The target is the UPF0102 protein H6739_17120, a bacterial protein.

Target sequence: MPSARRRAAYRAGLDAEERVAEHLEAAGWRIIARRWRGGRGELDLIARDGSRLRFVEVKLRQPGDPVGLECVSGHKLRRLRSAAEAFLMGYDGPLREACLMVALVEPGPDGVAIHLLDDPD

Starting nanobody: DVQLVESGGGSVQAGGSLRLSCAASGRTDSILFMAWFRQAPGKEREFVVAIRRSDGETSYADSVKGRFTISVDNAKDTVYLQMNSLKPEDTAVYYCAALVWRPRSNRFDLYWGLGTQVTVSS

Co-folded model of the target and the binder:
């Protein structure tokens, strides 16, 4: 049961990641990396639009999960930042600014709903 | 914000050396790493080297490894680029850059100096 549950959660995360990638591409972003590892963490997606980058954490929203950026723990946020720093240190493309982003994925009436969170309130 | 001022550019013969400096001022405690980029006439700006302020970790472009060395003086918020065994292909405007973390917006911003010209004659 625990390994079956873990495998199902892993597959659902891959499906959500693909849906987020499609959503970002439809909005004009190019996905330049997936599951990128560096520093002390991993970035689910890295998207580029000209000289702008987004480092995307895909989060499946479970019942009772907080909404907004607080859905990512401080430890997780530090790991995402560390991975983003490592990526940027070797990045030789155009760059003006880059942001961490959380993509919340939840069920909706017509499939899944994706909410992009890149500014704290 | 952050201001960057480069110095040390000039003309040298192939095989010569130059040392560039970049002094940072303003909100320099937010700087994560400092870097050098260069842009030759008619070419895109390209990465040369970066150094992370916290631990001194460096990353060099393959084209300059073994010839260029970056160092930092954190007390003066200044980075240096020692350029040895210079080649005509190293001729470019060299730009200092600083990557800044903005925790309130989870954003990285890249600040640029105005550049300093390096010319290497054959």
């Amino acid at each position: 049961m625990p390994s079956a549950r873990r495998r199902a959660a892993y597959r659902a995360g891959l499906d959500a990641e693909e849906r987020v990638a499609e959503h970002l591409e439809a909005a004009g972003w190019r996905i330049i990396a997936r599951r990128w590892r560096g520093g002390r963490g991993e970035l689910d997606l890295i998207a580029r639009d000209g000289s702008r980058l987004r480092f995307v954490e895909v989060k499946l929203r479970q019942p009772g999960d907080p909404v907004g950026l607080e859905c990512v723990s401080g430890h997780k946020l530090r790991r995402l930042r560390s991975a983003a720093e490592a990526f940027l240190m070797g990045y030789d493309g155009p760059l003006r600014e880059a942001c961490l982003m959380v993509a919340l994925v939840e069920p909706g009436p017509d499939g899944v709903a994706i909410h992009l969170l890149d500014d704290p309130d | 914000d952050v201001q960057l001022v480069e110095s040390g550019g000039g003309s040298v013969q192939a095989g010569g050396s130059l040392r560039l400096s970049c002094a940072a001022s303003g909100r320099t405690d937010s700087i994560l790493f400092m870097a050098w980029f260069r842009q030759a006439p008619g070419k895109e700006r390209e990465f040369v080297v970066a150094i992370r302020r916290s631990d001194g970790e460096t990353s060099y472009a393959d084209s300059v490894k073994g010839r260029f060395t970056i160092s930092v003086d954190n007390a003066k918020d200044t980075v240096y680029l020692q350029m040895n065994s210079l080649k005509p292909e190293d001729t470019a405007v060299y730009y200092c850059a600083a990557l800044v973390w903005r925790p309130r917006s989870n954003r990285f911003d890249l600040y640029w100096g105005l550049g300093t010209q390096v010319t290497v004659s054959s």

Both the structures and the direction of every change in binding described here were computed, and no measurement has confirmed them. Residues are numbered sequentially along each chain.

The first candidate changed the starting nanobody, which served as the reference (the best design so far), at three positions: I51G and R52M in CDR2, and W101Q in CDR3. Together they were expected to reduce affinity sharply, so the reference stayed as it was. In the reference, the binder's R52 lay against the target's M89, I51 just reached that same methionine, and W101 covered the target's R81 and L100. With the substitutions in place, the model no longer settled on a reliable placement. Glutamine lacks tryptophan's broad aromatic surface, which may have contributed, but the three effects cannot be separated.

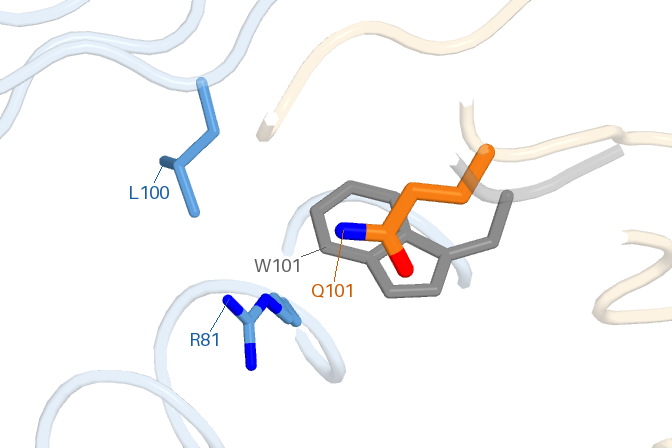
Close-up of W101Q beside the target's R81 and L100, with the old side chain gray, the new one orange and the target's residues blue. These views use one predicted model apiece and draw its polar contacts as dashes; the description keeps to bonds found in a majority of the models.

Next came L32W in CDR1 with N106D and R107K in CDR3, again on the starting nanobody. This candidate was far inferior by the score and was not adopted. Before the change, the binder's L32 rested on the target's E85, N106 paired backbone to backbone with L100, and R107 lay on C99. Afterwards no contact could be assigned with confidence. One possible factor is that N106D put a negative charge into a stretch near the target's acidic E97, though the trio was only judged as a whole.

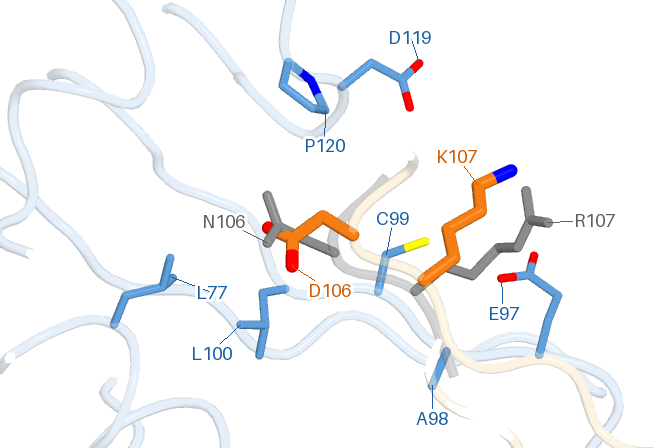
Close-up of N106D and R107K, laid onto the earlier design's pose, near the target's E97, A98, C99 and L100.

A third candidate combined R52N and T58W in CDR2 with W101V in CDR3. The modelled interface deteriorated badly, and the reference was kept. R52 had covered the target's M89, T58 had only grazed it, and W101 had sat on R81 and L100; none of these contacts could be placed reliably in the new model. Asparagine and valine are both much smaller than the residues they replaced, so lost contact surface is a plausible cause, while the effect of the bulky W58 remains unknown.

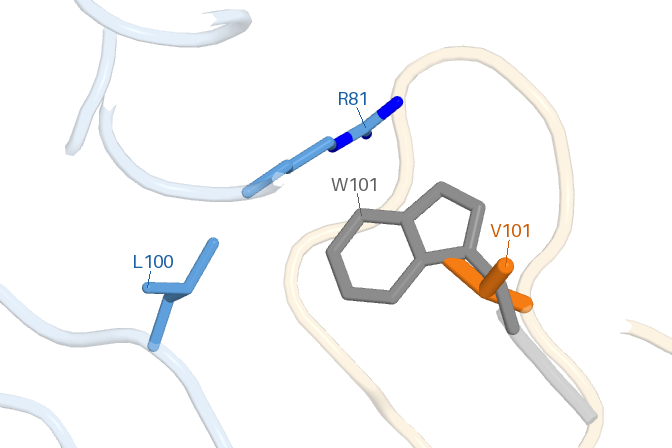
Close-up of W101V beside the target's R81 and L100.

Two neighbors in CDR3 changed in the following candidate, F108M and D109Q. The pair was predicted to weaken binding greatly, and the reference did not move. The binder's F108 was the most deeply engaged residue of the starting design: its ring touched the target's F55, A84, E85, L88 and A98, and its backbone paired with that of A98. D109 made only slight contact with R96 and E97. The new model gave no dependable pose. Methionine is greasy but not aromatic, which hints that the ring at 108 matters, although D109Q may share the blame.

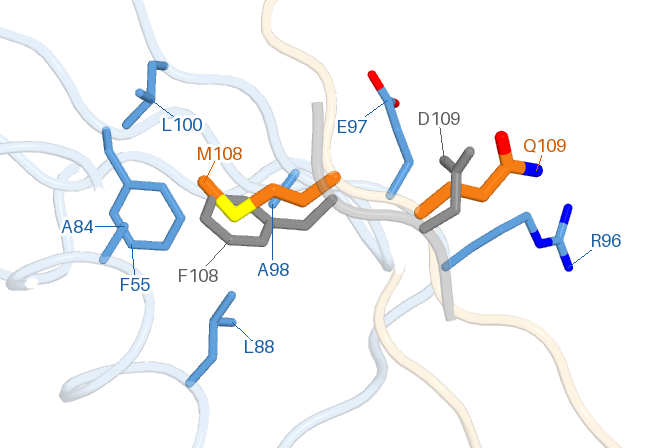
Close-up of F108M and D109Q near the target's F55, A84, L88, R96, E97 and A98.

F33V in CDR1 was then paired with W101Q. By the score this candidate was much inferior, and it was dropped. F33 had lain across the target's L88 and M89, and W101 across R81 and L100. Neither replacement could be positioned with confidence. Both substitutions trade a large aromatic side chain for a smaller one, so the loss of bulk at two places is a reasonable suspect, but not one this pair can divide.

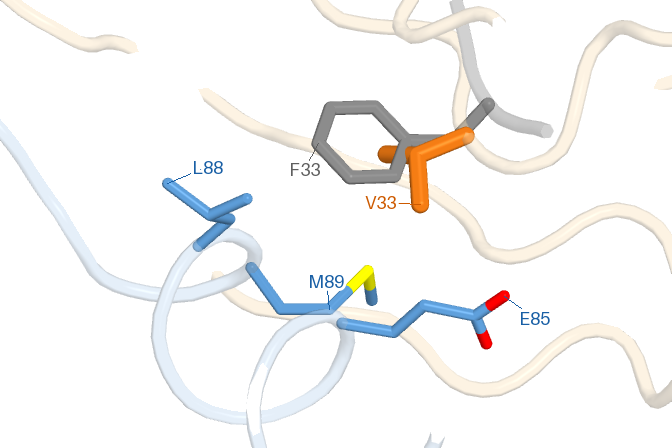
Close-up of F33V beside the target's E85, L88 and M89.

The next candidate carried a single substitution, F33L. Its predicted affinity was essentially unchanged, and the reference was retained. Leucine kept the contact with the target's M89 but gave up the one with L88, while the side chain of the binder's S59 gained an H-bond to the backbone of M89. A fairly large hydrophobic side chain seems to be enough here, even without a ring.

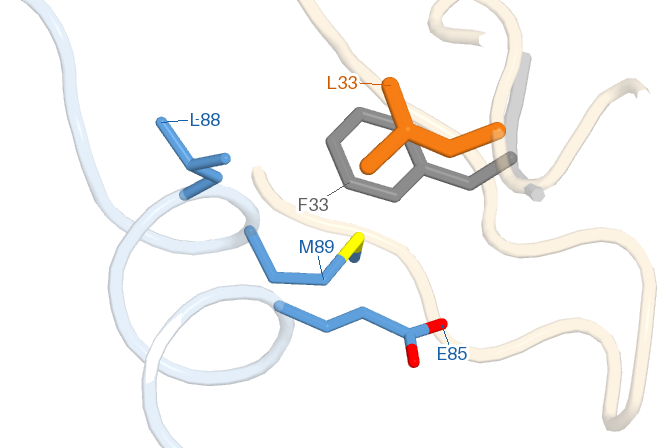
Close-up of F33L beside the target's E85, L88 and M89.

F33Y and L99P, in CDR1 and CDR3, went in together. This candidate was predicted to strengthen binding, and it became the new reference. The binder shifted on the target: Y33 now met E85 and A86 instead of L88 and M89, and P99 met E85 and M89 where L99 had touched L88. F37 reached M89, L32 reached S82, and the backbone of S30 formed an H-bond to R81. In exchange, N106 and L110 lost their backbone pairings with L100 and R96. Tyrosine's hydroxyl may suit the more polar surroundings near E85, but the share owed to each substitution is unknown.

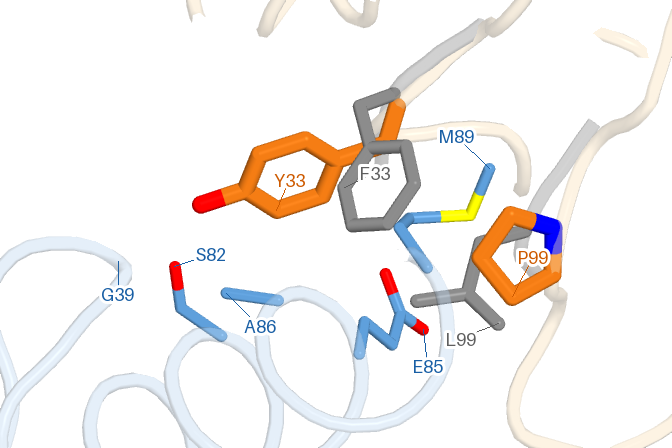
Close-up of F33Y and L99P, with the old binder laid onto the new pose, near the target's G39, S82, E85, A86 and M89.

On that reference, Y33F restored the original phenylalanine, alongside E57G in CDR2 and L110A in CDR3. The modelled interface improved again, and all three were carried forward, with P99 still in place. The binder shifted once more. F33 returned to the target's L88 and M89, R52 regained M89, and A110 lay on L95 and R96 with its backbone paired to R96, where L110 had held no steady contact. The backbone of F47 also formed an H-bond to D92, while the contacts from S30, L32 and F37 gained in the previous step disappeared. The purely hydrophobic ring probably fits L88 and M89 better than tyrosine does, but the gain belongs to the set.

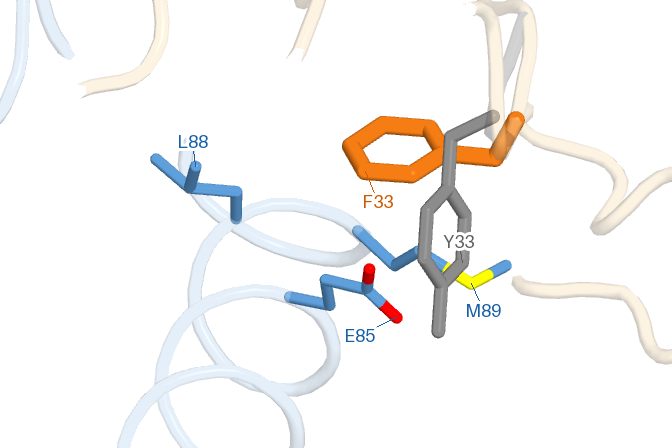
Close-up of Y33F, with the old binder laid onto the new pose, beside the target's E85, L88 and M89.

L32N in CDR1 and R107Y in CDR3 made up the next candidate. It was expected to reduce affinity by a wide margin, and the reference held. This time the pose could be read. N32 gained an H-bond to the target's E85, and Y107 gained one to D118. However, R107 had formed a salt bridge with E97 that tyrosine cannot make. R102 took up a salt bridge with E97 instead, but W101 lost its packing on L100, and F108 lost A84 and E85. New H-bonds evidently did not offset the other changes, and the loss of positive charge at 107 may be part of the reason.

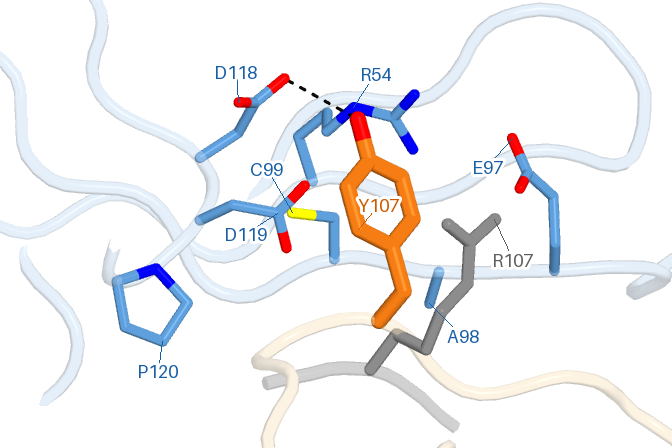
Close-up of R107Y near the target's E97, C99 and D118.

W101F was then tested by itself. The score put it far below the reference, so W101 stayed. Yet F101 still covered the target's R81 and L100, just as tryptophan had, and the only listed loss was the backbone H-bond from the binder's F47 to D92. The contacts do not explain so large a drop.

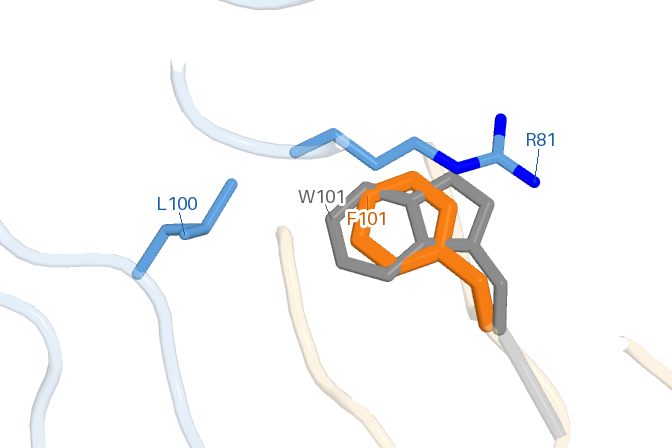
Close-up of W101F beside the target's R81 and L100.

F33S, G57V and D109E came as a group, spread over the three CDRs. Binding was predicted to weaken severely, and none was kept. F33 had been resting on the target's L88 and M89, G57 had brushed M89, and D109 had slightly touched R96 and E97. The model then lost any trustworthy placement. Small, polar serine is a poor match for two hydrophobic neighbors, which may account for part of the loss; the other two substitutions cannot be judged from this result.

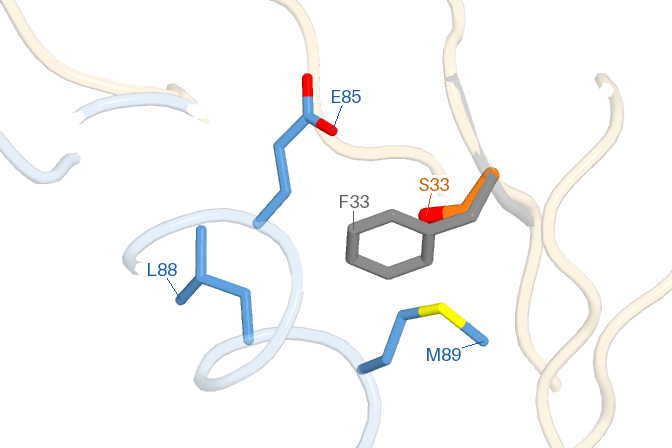
Close-up of F33S, laid onto the earlier design's pose, beside the target's E85, L88 and M89.

A lone CDR2 substitution followed, R52K. It was expected to lower affinity dramatically, and R52 was retained. Arginine had lain along the target's M89; with lysine, the model found no reliable pose. Because lysine keeps the positive charge, charge alone does not appear to be enough at this position.

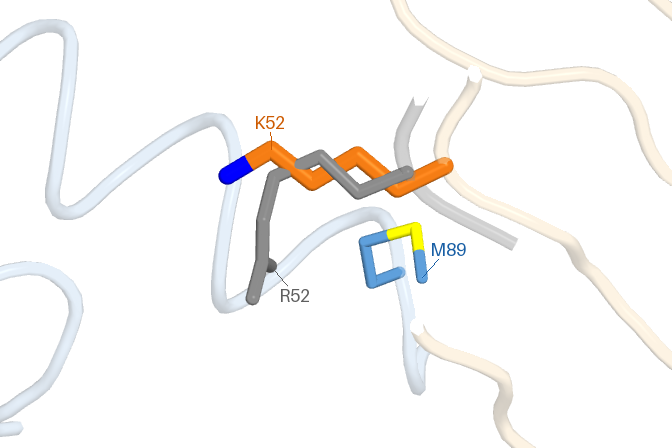
Close-up of R52K beside the target's M89.

L32S, also alone, changed CDR1. This candidate was superior by the score and became the reference. The binder's L32 had packed on the target's E85, whereas S32 only just reached it, and F108 lost its contact with F55. The improvement therefore did not come from added contacts. A small polar residue may simply be more comfortable than a greasy one beside a charged glutamate.

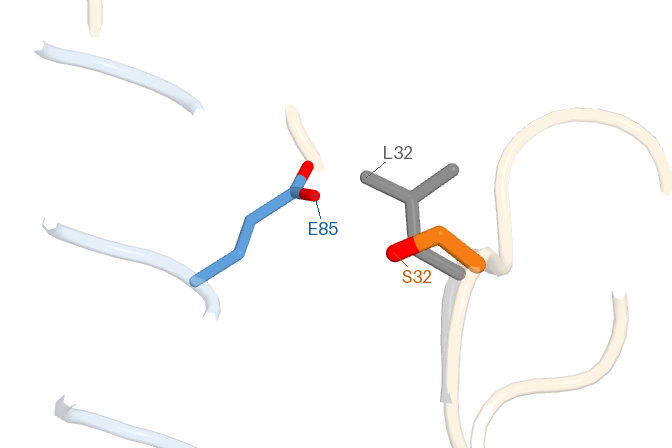
Close-up of L32S beside the target's E85.

Three CDR3 substitutions were then combined: P99V, W101F and S105L. The set was expected to enhance affinity, and it replaced the reference. V99 made only slight contact with the target's L88 and L95, F101 kept R81 and L100, and residue 105 had no steady contact before or after. The clearest change lay elsewhere, as the binder's R52 formed a salt bridge with E85. W101F had failed alone on an earlier reference that still carried L32 and P99, so its effect appears to depend on its surroundings. Which change made the difference is not resolved.

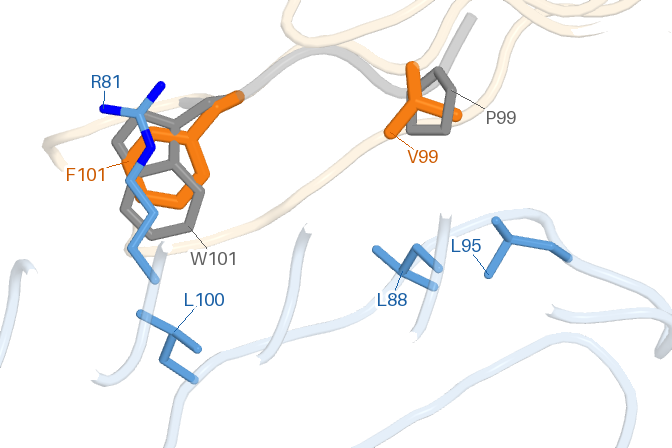
Close-up of W101F and P99V near the target's R81, L88, L95 and L100.

The next candidate joined I51E in CDR2 with F101D and A110E in CDR3. The modelled interface deteriorated strongly, and the reference stood. D101 did form a salt bridge with the target's R81, but the packing on L100 was gone. E110 kept its backbone pairing with R96 and its contact with L95, yet no longer packed on R96. F47 lost its backbone H-bond to D92, and S59 lost its H-bond to the backbone of M89. One new charge pair probably could not make up for the lost hydrophobic contact, though three substitutions acted at once.

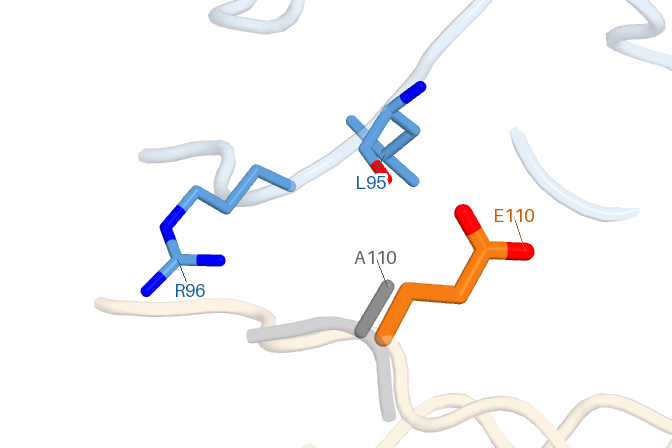
Close-up of A110E beside the target's L95 and R96.

The best design overall was the one carrying P99V, W101F and S105L on top of the earlier accepted changes. Compared with the starting nanobody, it contains L32S, E57G, L99V, W101F, S105L and L110A, and its predicted affinity is far better.

Final nanobody: DVQLVESGGGSVQAGGSLRLSCAASGRTDSISFMAWFRQAPGKEREFVVAIRRSDGGTSYADSVKGRFTISVDNAKDTVYLQMNSLKPEDTAVYYCAAVVFRPRLNRFDAYWGLGTQVTVSS

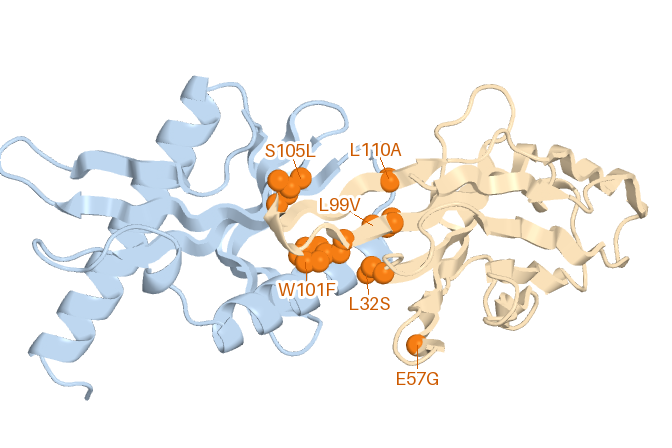
The whole final complex, with the target pale blue, the binder pale orange and the side chains that differ from the start shown as orange spheres.

Overall, the predictions favor a binder that covers the hydrophobic patch around the target's L88 and M89 while respecting the charges beside it. Position 33 needs a sizeable hydrophobic side chain: phenylalanine served well, leucine did about as well in the starting design, and the sets with valine or serine failed. Position 52 favors arginine, which covers M89 and can pair with E85; even lysine was a poor substitute. At 32, facing E85, small and polar serine was better than leucine.

In CDR3, the predictions favor keeping F108, whose ring lies on A84, E85 and L88 and whose backbone pairs with A98. Position 101 appears to want an aromatic residue over R81 and L100, but the choice between tryptophan and phenylalanine depends on the rest of the design. Alanine at 110 fits beside L95 and R96, and arginine at 107 suits the neighborhood of E97, although both lessons rest on combined substitutions. Position 99 tolerated proline and valine.

What the predictions advise against is shrinking the side chain at 33, replacing R52, or giving up hydrophobic contact at 101 for a single charge pair.